# Substitutions in a minibinder against a Flavobacterium protein

A lone histidine, on a strand near helices rich in leucine and isoleucine, marks the binding site on the target, a plasmid stabilization system protein from Flavobacterium.

Target sequence: MNYLIKIRKQALLNIEESAEWYKEKQQGLELKFLKDLNSAIDIISKDPEKFQVRYRDVRIKFLKKFDFGIHYIIDENSIHILAVFHTSRSPLK

Starting binder, 66 residues: MEELKKKVKKILKSISPKNPFEVFVAFVKILANKDLKKKLKKKIKEKPDEYLSLKELVKPMLKALN

Backbone model:
């Protein structure tokens, strides 16, 4: 299946805020964060149903190297990225 | 300013719509500049629940660079 990636504007703001935070901690760390994020999105696009629904119809893919989750839904042939939250913010129940 | 614009434009022109990494790198680099940040964030915050494809995100970034 070929899924179109759509990103909610709020999720773009989440990404910027997180990347800025990592850049302030260590120059270059924001690029590693973005690379991990991209790898996770690629995995989602290939098998979006692999990760279980966590709340409502929202699924979460956790990044491999950073403590963040990509909150997304599947809408027909599209993957809608809703938010990118630090795991301490994620509703886990 | 001109150095940042040239670098980001090169990234955006080489971006594949299927590869979000380069789009996010360009997005973050634009938002690191104070004046460009104001322009782009204003557009994004107007409708925060609106969805954009990767292709649709490239256009406002290029516009902010002009």
């Amino acid at each position: 299946m070929n899924y179109l990636i759509k990103i909610r504007k709020q999720a773009l703001l989440n990404i910027e805020e997180s990347a800025e935070w990592y850049k302030e901690k260590q120059q270059g760390l924001e690029l590693k964060f973005l690379k991990d994020l991209n790898s996770a999105i690629d995995i989602i696009s290939k098998d979006p149903e692999k990760f279980q629904v966590r709340y409502r119809d929202v699924r979460i893919k956790f990044l491999k190297k950073f403590d963040f989750g990509i909150h997304y839904i599947i809408d027909e042939n599209s993957i809608h990225i809703l938010a990118v939250f630090h795991t301490s913010r994620s509703p886990l129940k | 300013m001109e150095e940042l614009k040239k670098k980001v434009k090169k990234i955006l022109k080489s971006i594949s719509p299927k590869n979000p990494f380069e789009v996010f790198v360009a997005f973050v680099k634009i938002l690191a500049n104070k004046d460009l940040k104001k322009k782009l964030k204003k557009k994004i915050k107007e409708k925060p629940d609106e969805y954009l494809s990767l292709k649709e995100l490239v256009k406002p970034m290029l516009k902010a660079l002009n």

All structures, and all judgments of whether binding rises, falls or holds, are computed rather than measured.

The binder lays its second helix across target Ile15, Leu34, Leu37 and Ile41, and pairs a short strand with the target's backbone at Ile7. Each round modifies the best design so far.

## Round 1

Val28→Ser/Pro48→Gly is predicted to perform far worse than the starting design. Binder Val28, in helix 2, rests against target Ala19 and Leu34, while loop residue Pro48 shares a backbone hydrogen bond with target Gln10. The variant has no reliable placement, so blame cannot be assigned.

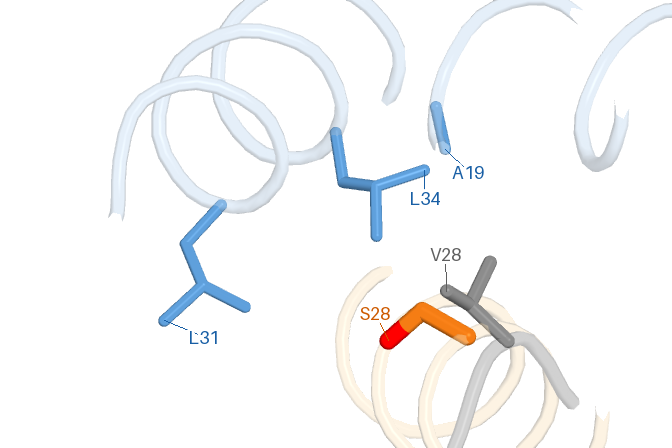
Val28→Ser laid onto the earlier pose near target Ala19, Leu31 and Leu34, with the old side chain gray, the new orange and target residues blue. These views use one predicted model apiece and draw its polar contacts as dashes; only those that persist from model to model count as bonds in the text.

## Round 2

Pro20→Ala has the predicted binding advantage and is carried forward. In helix 2, the proline packs against target Asn38 and Ile41; alanine instead hydrogen-bonds to Asn38 through its backbone, plausibly using the amide hydrogen that proline lacks. Binder Ile44 also reaches target Leu12, and binder Glu46 gains a backbone hydrogen bond to target Lys9.

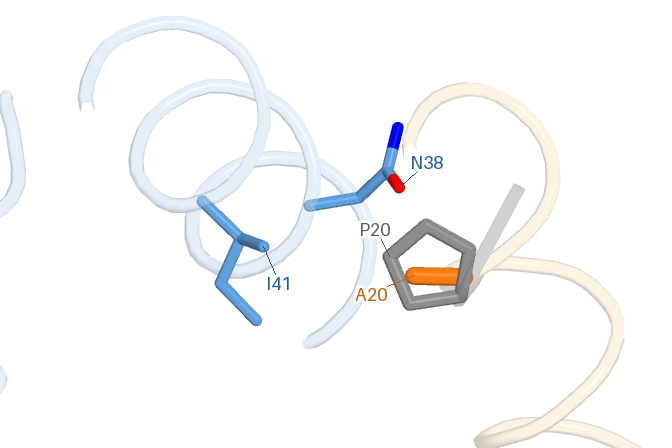
Pro20→Ala with target Asn38 and Ile41.

## Round 3

The computed call for Val28→Leu/Glu50→Tyr is a large loss. Leucine adds bulk opposite target Ala19, and tyrosine removes the loop charge that pairs with target Lys9. Either could matter, but no dependable pose emerges.

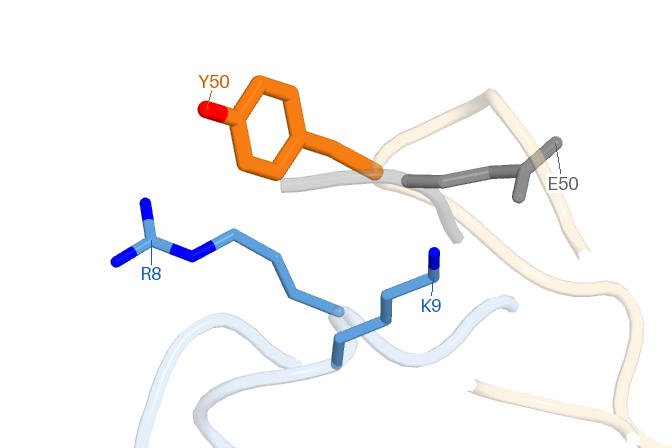
Glu50→Tyr with target Arg8 and Lys9.

## Round 4

Lys18→Asp/Val28→Thr renders the modelled binder much less sticky. Binder loop position 18 sheds a like-charge encounter with target Lys46, but the aspartate only grazes target Asn2. Thr28 leaves target Ala19 for Leu34 and Asn38, hydrogen-bonding to the latter. Valine's nonpolar fit may matter, though it is never replaced alone.

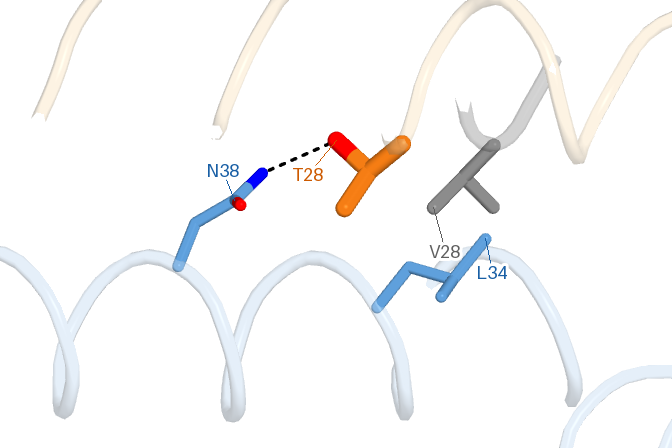
Val28→Thr with target Leu34 and Asn38, the old binder laid onto the new pose.

## Round 5

Phe27→His/Glu50→Lys makes the predicted interaction far weaker. In helix 2, the more polar histidine gives up phenylalanine's packing on target Leu12 and just brushes Glu16. Binder Lys50 keeps the backbone hydrogen bond to target Lys9 but loses the salt bridge. The two effects are not separated.

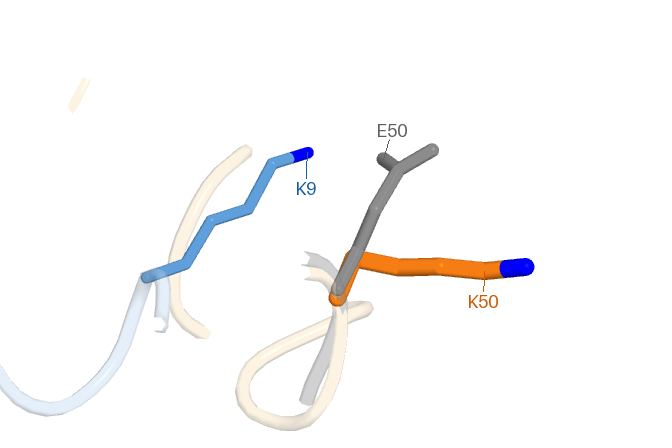
Glu50→Lys with target Lys9.

## Round 6

With Lys18→Tyr/Glu50→Lys, predicted affinity drops sharply. One binder loop trades a charge for a ring, and another turns positive beside target Lys9. The complex is too uncertain for contacts to explain the loss.

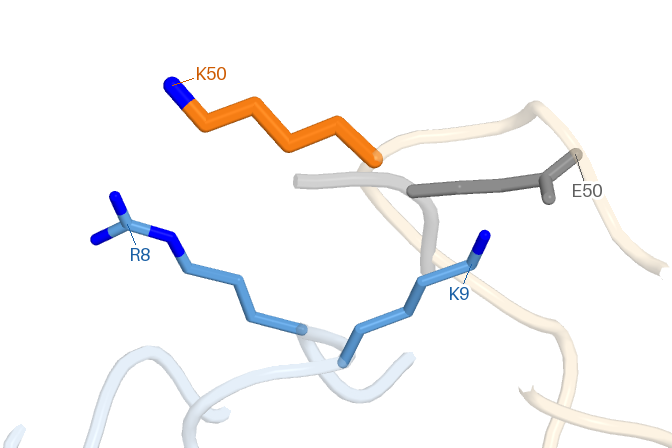
Glu50→Lys with target Arg8 and Lys9.

## Round 7

Pro48→Asn performs far worse in the prediction than the best design so far. The backbone hydrogen bond to target Gln10 disappears, the pose shifts, and binder Phe21 loses target Leu34, Lys35 and Asn38. New contacts, such as binder Ala20 on target Ile5, do not compensate. Proline's rigid ring probably sets the loop's shape.

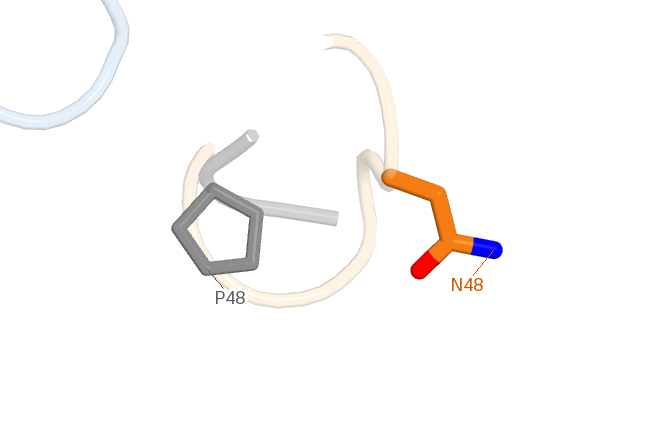
Pro48→Asn, with the old binder laid onto the new pose and no target residue close enough to draw.

## Round 8

Phe27→Tyr/Pro60→Ala takes the computed advantage and becomes the best design so far. Tyrosine keeps the ring against target Leu12 and adds a hydrogen bond to that residue's backbone. Binder position 60, in helix 4, has no lasting target contact before or after. The new bond is a plausible cause, but alanine may also steady its helix. The Ile44 and Glu46 contacts gained in round 2 lapse.

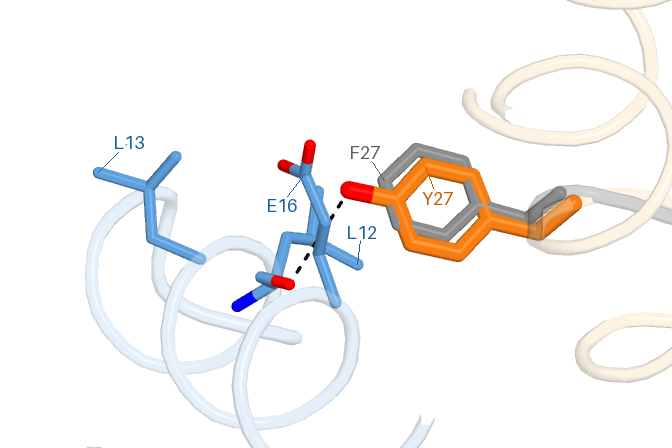
Phe27→Tyr with target Leu12, Leu13 and Glu16.

## Round 9

The predicted call for Leu57→Val is a loss. Both side chains touch target Leu12 from helix 4, and binder Lys37 even gains a salt bridge with target Glu20, so the contacts offer little explanation. The shorter valine may fit less snugly or suit the helix less well.

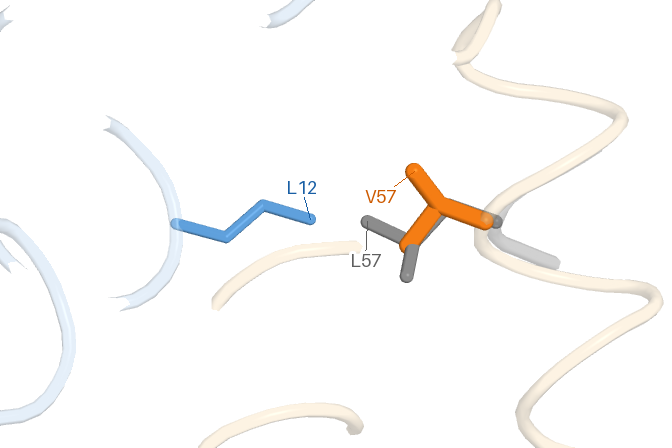
Leu57→Val with target Leu12.

## Round 10

Phe21→Tyr leaves the modelled binder about as sticky as before, and is not kept. Either ring in helix 2 lies against target Leu34, Lys35 and Asn38, with the same backbone hydrogen bond to Asn38. The hydroxyl appears to add nothing.

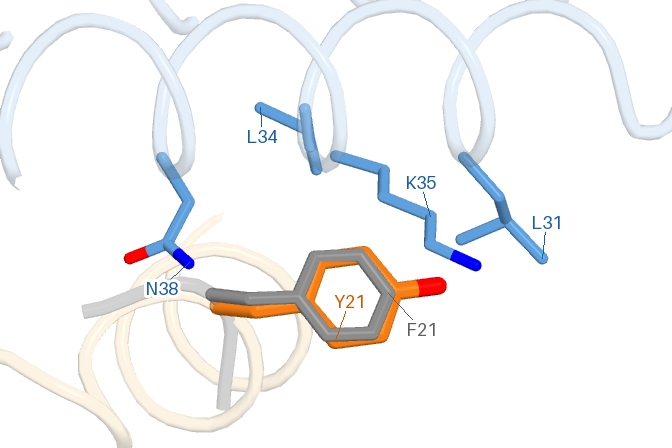
Phe21→Tyr with target Leu31, Leu34, Lys35 and Asn38.

## Round 11

Phe21→Tyr/Glu50→Asp makes the predicted interaction neither clearly stronger nor weaker, and is set aside. Binder Tyr21 again preserves its contacts. In the best design so far, Glu50 now forms its salt bridge with target Arg8; the shorter aspartate loses it here but keeps the backbone bond to Lys9.

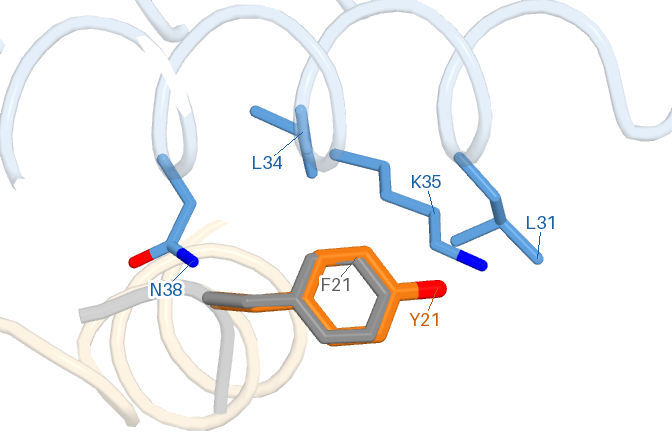
Phe21→Tyr with target Leu31, Leu34, Lys35 and Asn38.

## Round 12

Under Lys18→Arg/Ile44→Phe, computed affinity is roughly maintained, and neither substitution stays. Binder Phe44, in helix 3, extends its packing from target Lys9 to Leu12 and Leu13. However, both positions lose backbone hydrogen bonds, 44 to target Lys9 and 18 to target Asn38. Gains and losses may cancel.

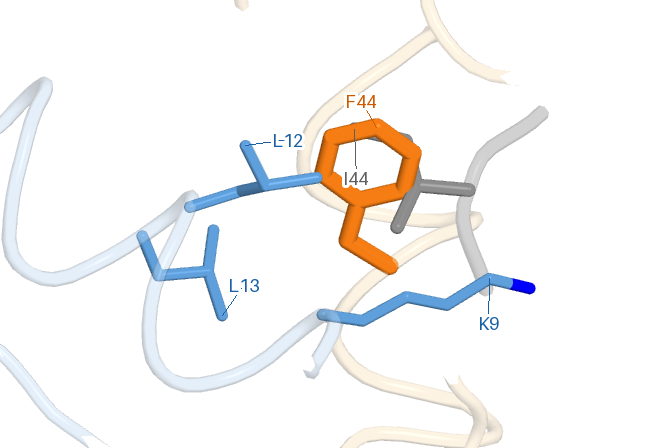
Ile44→Phe with target Lys9, Leu12 and Leu13, the old binder laid onto the new pose.

## Round 13

Lys47→Pro/Tyr51→Glu is expected to perform worse than the best design so far. Binder loop position 47 retains its backbone bond to target Lys9. On the binder strand, Tyr51 covers target Lys6, Ile7, Arg8, His80 and Leu82; glutamate hydrogen-bonds to His80 but abandons Lys6 and Leu82. Losing the broad ring is the likelier cause, though it is not isolated.

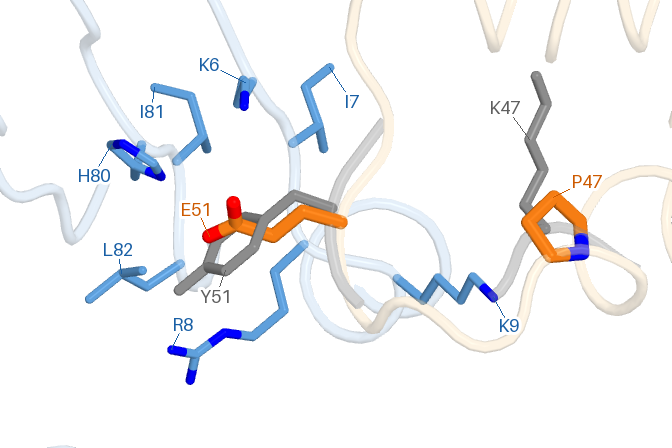
Tyr51→Glu and Lys47→Pro with target Lys6, Ile7, Arg8, Lys9, His80, Ile81 and Leu82.

## Round 14

For Phe24→Gln/Ile44→Leu, the predicted advantage stays with the best design so far. Binder Phe24, in helix 2, sits among target Ile7, Ile15, Leu34, Leu37 and Ile41, whereas glutamine only skims Leu34 and Asn38. Binder Leu44 makes the same contacts as the tolerated Phe44, which points toward the vacated hydrophobic pocket as the cause.

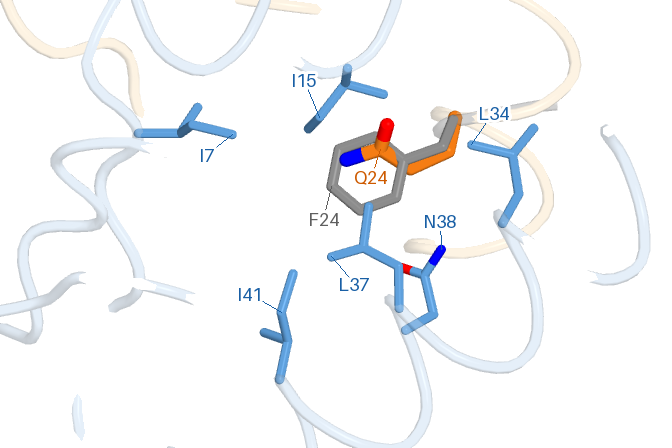
Phe24→Gln with target Ile7, Ile15, Leu34, Leu37, Asn38 and Ile41.

## Round 15

The computed call for Leu54→His/Leu57→Phe is a heavy loss. In helix 4, Leu54 touches target Ile5 and Ile7, but histidine reaches only Ile5. Binder Phe57 still meets target Leu12, while binder Val28 loses target Ala19. One or both rings may fit poorly on this aliphatic surface.

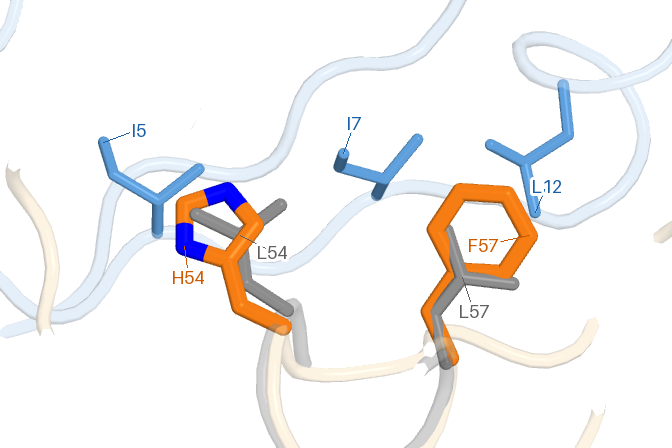
Leu54→His and Leu57→Phe with target Ile5, Ile7 and Leu12.

## Round 16

Pro17→His/Glu50→Lys leaves predicted stickiness about the same, and is not adopted. Binder loop residue His17 gives up proline's contact with target Ile5 and hydrogen-bonds to Ser45. Binder Lys50 faces target Arg8 with a like charge but keeps its backbone bond to Lys9. Lysine here is therefore not always costly, and may not explain rounds 5 and 6.

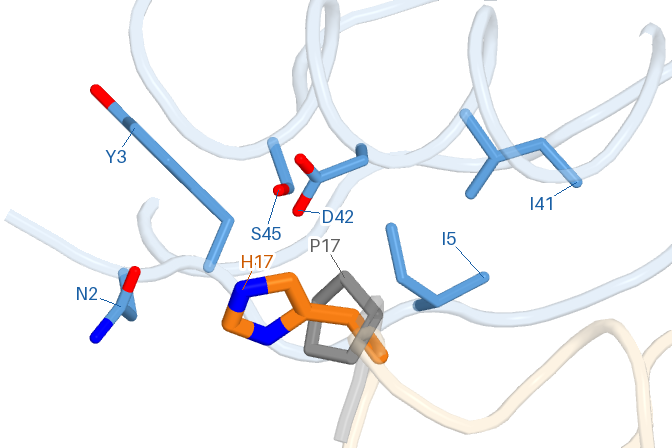
Pro17→His with target Asn2, Tyr3, Ile5, Ile41, Asp42 and Ser45.

## Round 17

Glu50→Asp/Tyr51→Phe makes the predicted interaction stronger and is carried forward. Binder Asp50 this time keeps the salt bridge with target Arg8, and Phe51 covers the same target residues as tyrosine. The contacts do not explain the gain. Aspartate's tie in round 11 hints at a role for the less polar ring, but Phe51 is never tested alone.

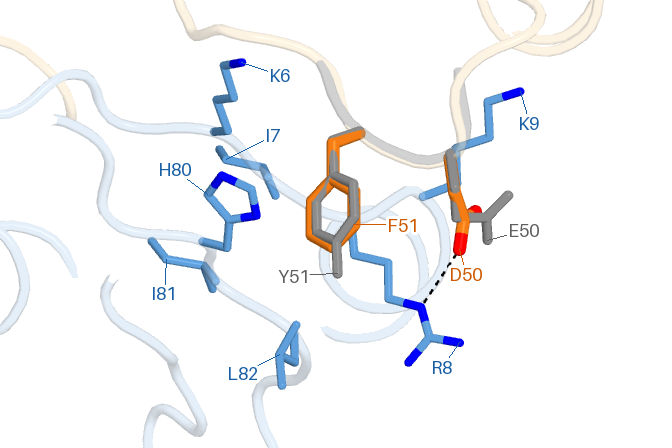
Tyr51→Phe and Glu50→Asp with target Lys6, Ile7, Arg8, Lys9, His80, Ile81 and Leu82.

## Round 18

With Phe21→Met/Leu54→Asp, computed affinity falls steeply. Methionine removes the ring beside target Leu34, and aspartate puts a charge where leucine meets target Ile5 and Ile7. Burying that charge could be costly, but no trustworthy pose is available to check.

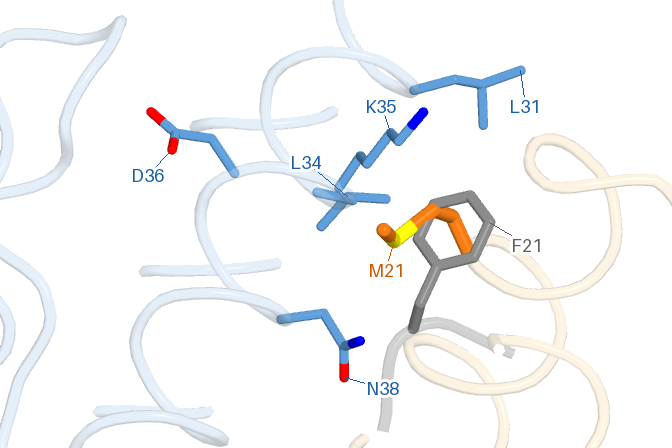
Phe21→Met with target Leu31, Leu34, Lys35, Asp36 and Asn38.

## What the predictions favor

The overall best is the round 17 design, carrying Pro20→Ala/Phe27→Tyr/Glu50→Asp/Tyr51→Phe/Pro60→Ala. It is predicted to bind far better than the start, with a confidently modelled interface.

Final sequence: MEELKKKVKKILKSISPKNAFEVFVAYVKILANKDLKKKLKKKIKEKPDDFLSLKELVKAMLKALN

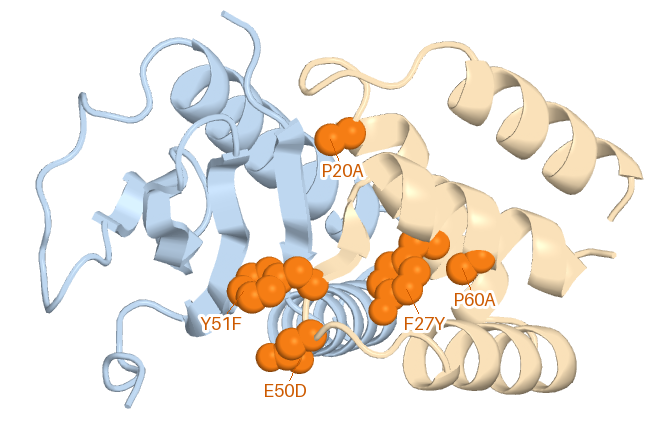
The final complex, with the target pale blue, the binder pale orange and side chains that differ from the start as orange spheres.

The predictions favor a nonpolar face on binder helix 2: Phe24 in the pocket around target Ile15 and Leu37, phenylalanine or tyrosine at 21 against target Leu34, and Val28 against target Ala19. Binder Ala20 offers a backbone hydrogen bond to target Asn38, and Tyr27 combines packing and hydrogen bonding at target Leu12.

Along the target's strands, they favor an aromatic ring at binder position 51, over target His80 and Leu82, with backbone pairing from binder positions 50, 52 and 54 to target Lys9, Ile7 and Ile5. Binder Pro48 appears to hold the preceding loop, and leucines suit 54 and 57. An acid at 50 can pair with target Arg8 but seems dispensable, and position 44 appears to tolerate a larger hydrophobe.

The clearest changes to avoid are Pro48→Asn and Leu57→Val, each a predicted loss on its own. Polar replacements at binder positions 24, 28, 51 and 54, and histidine at 27, also look unfavorable, though that evidence comes only from paired substitutions.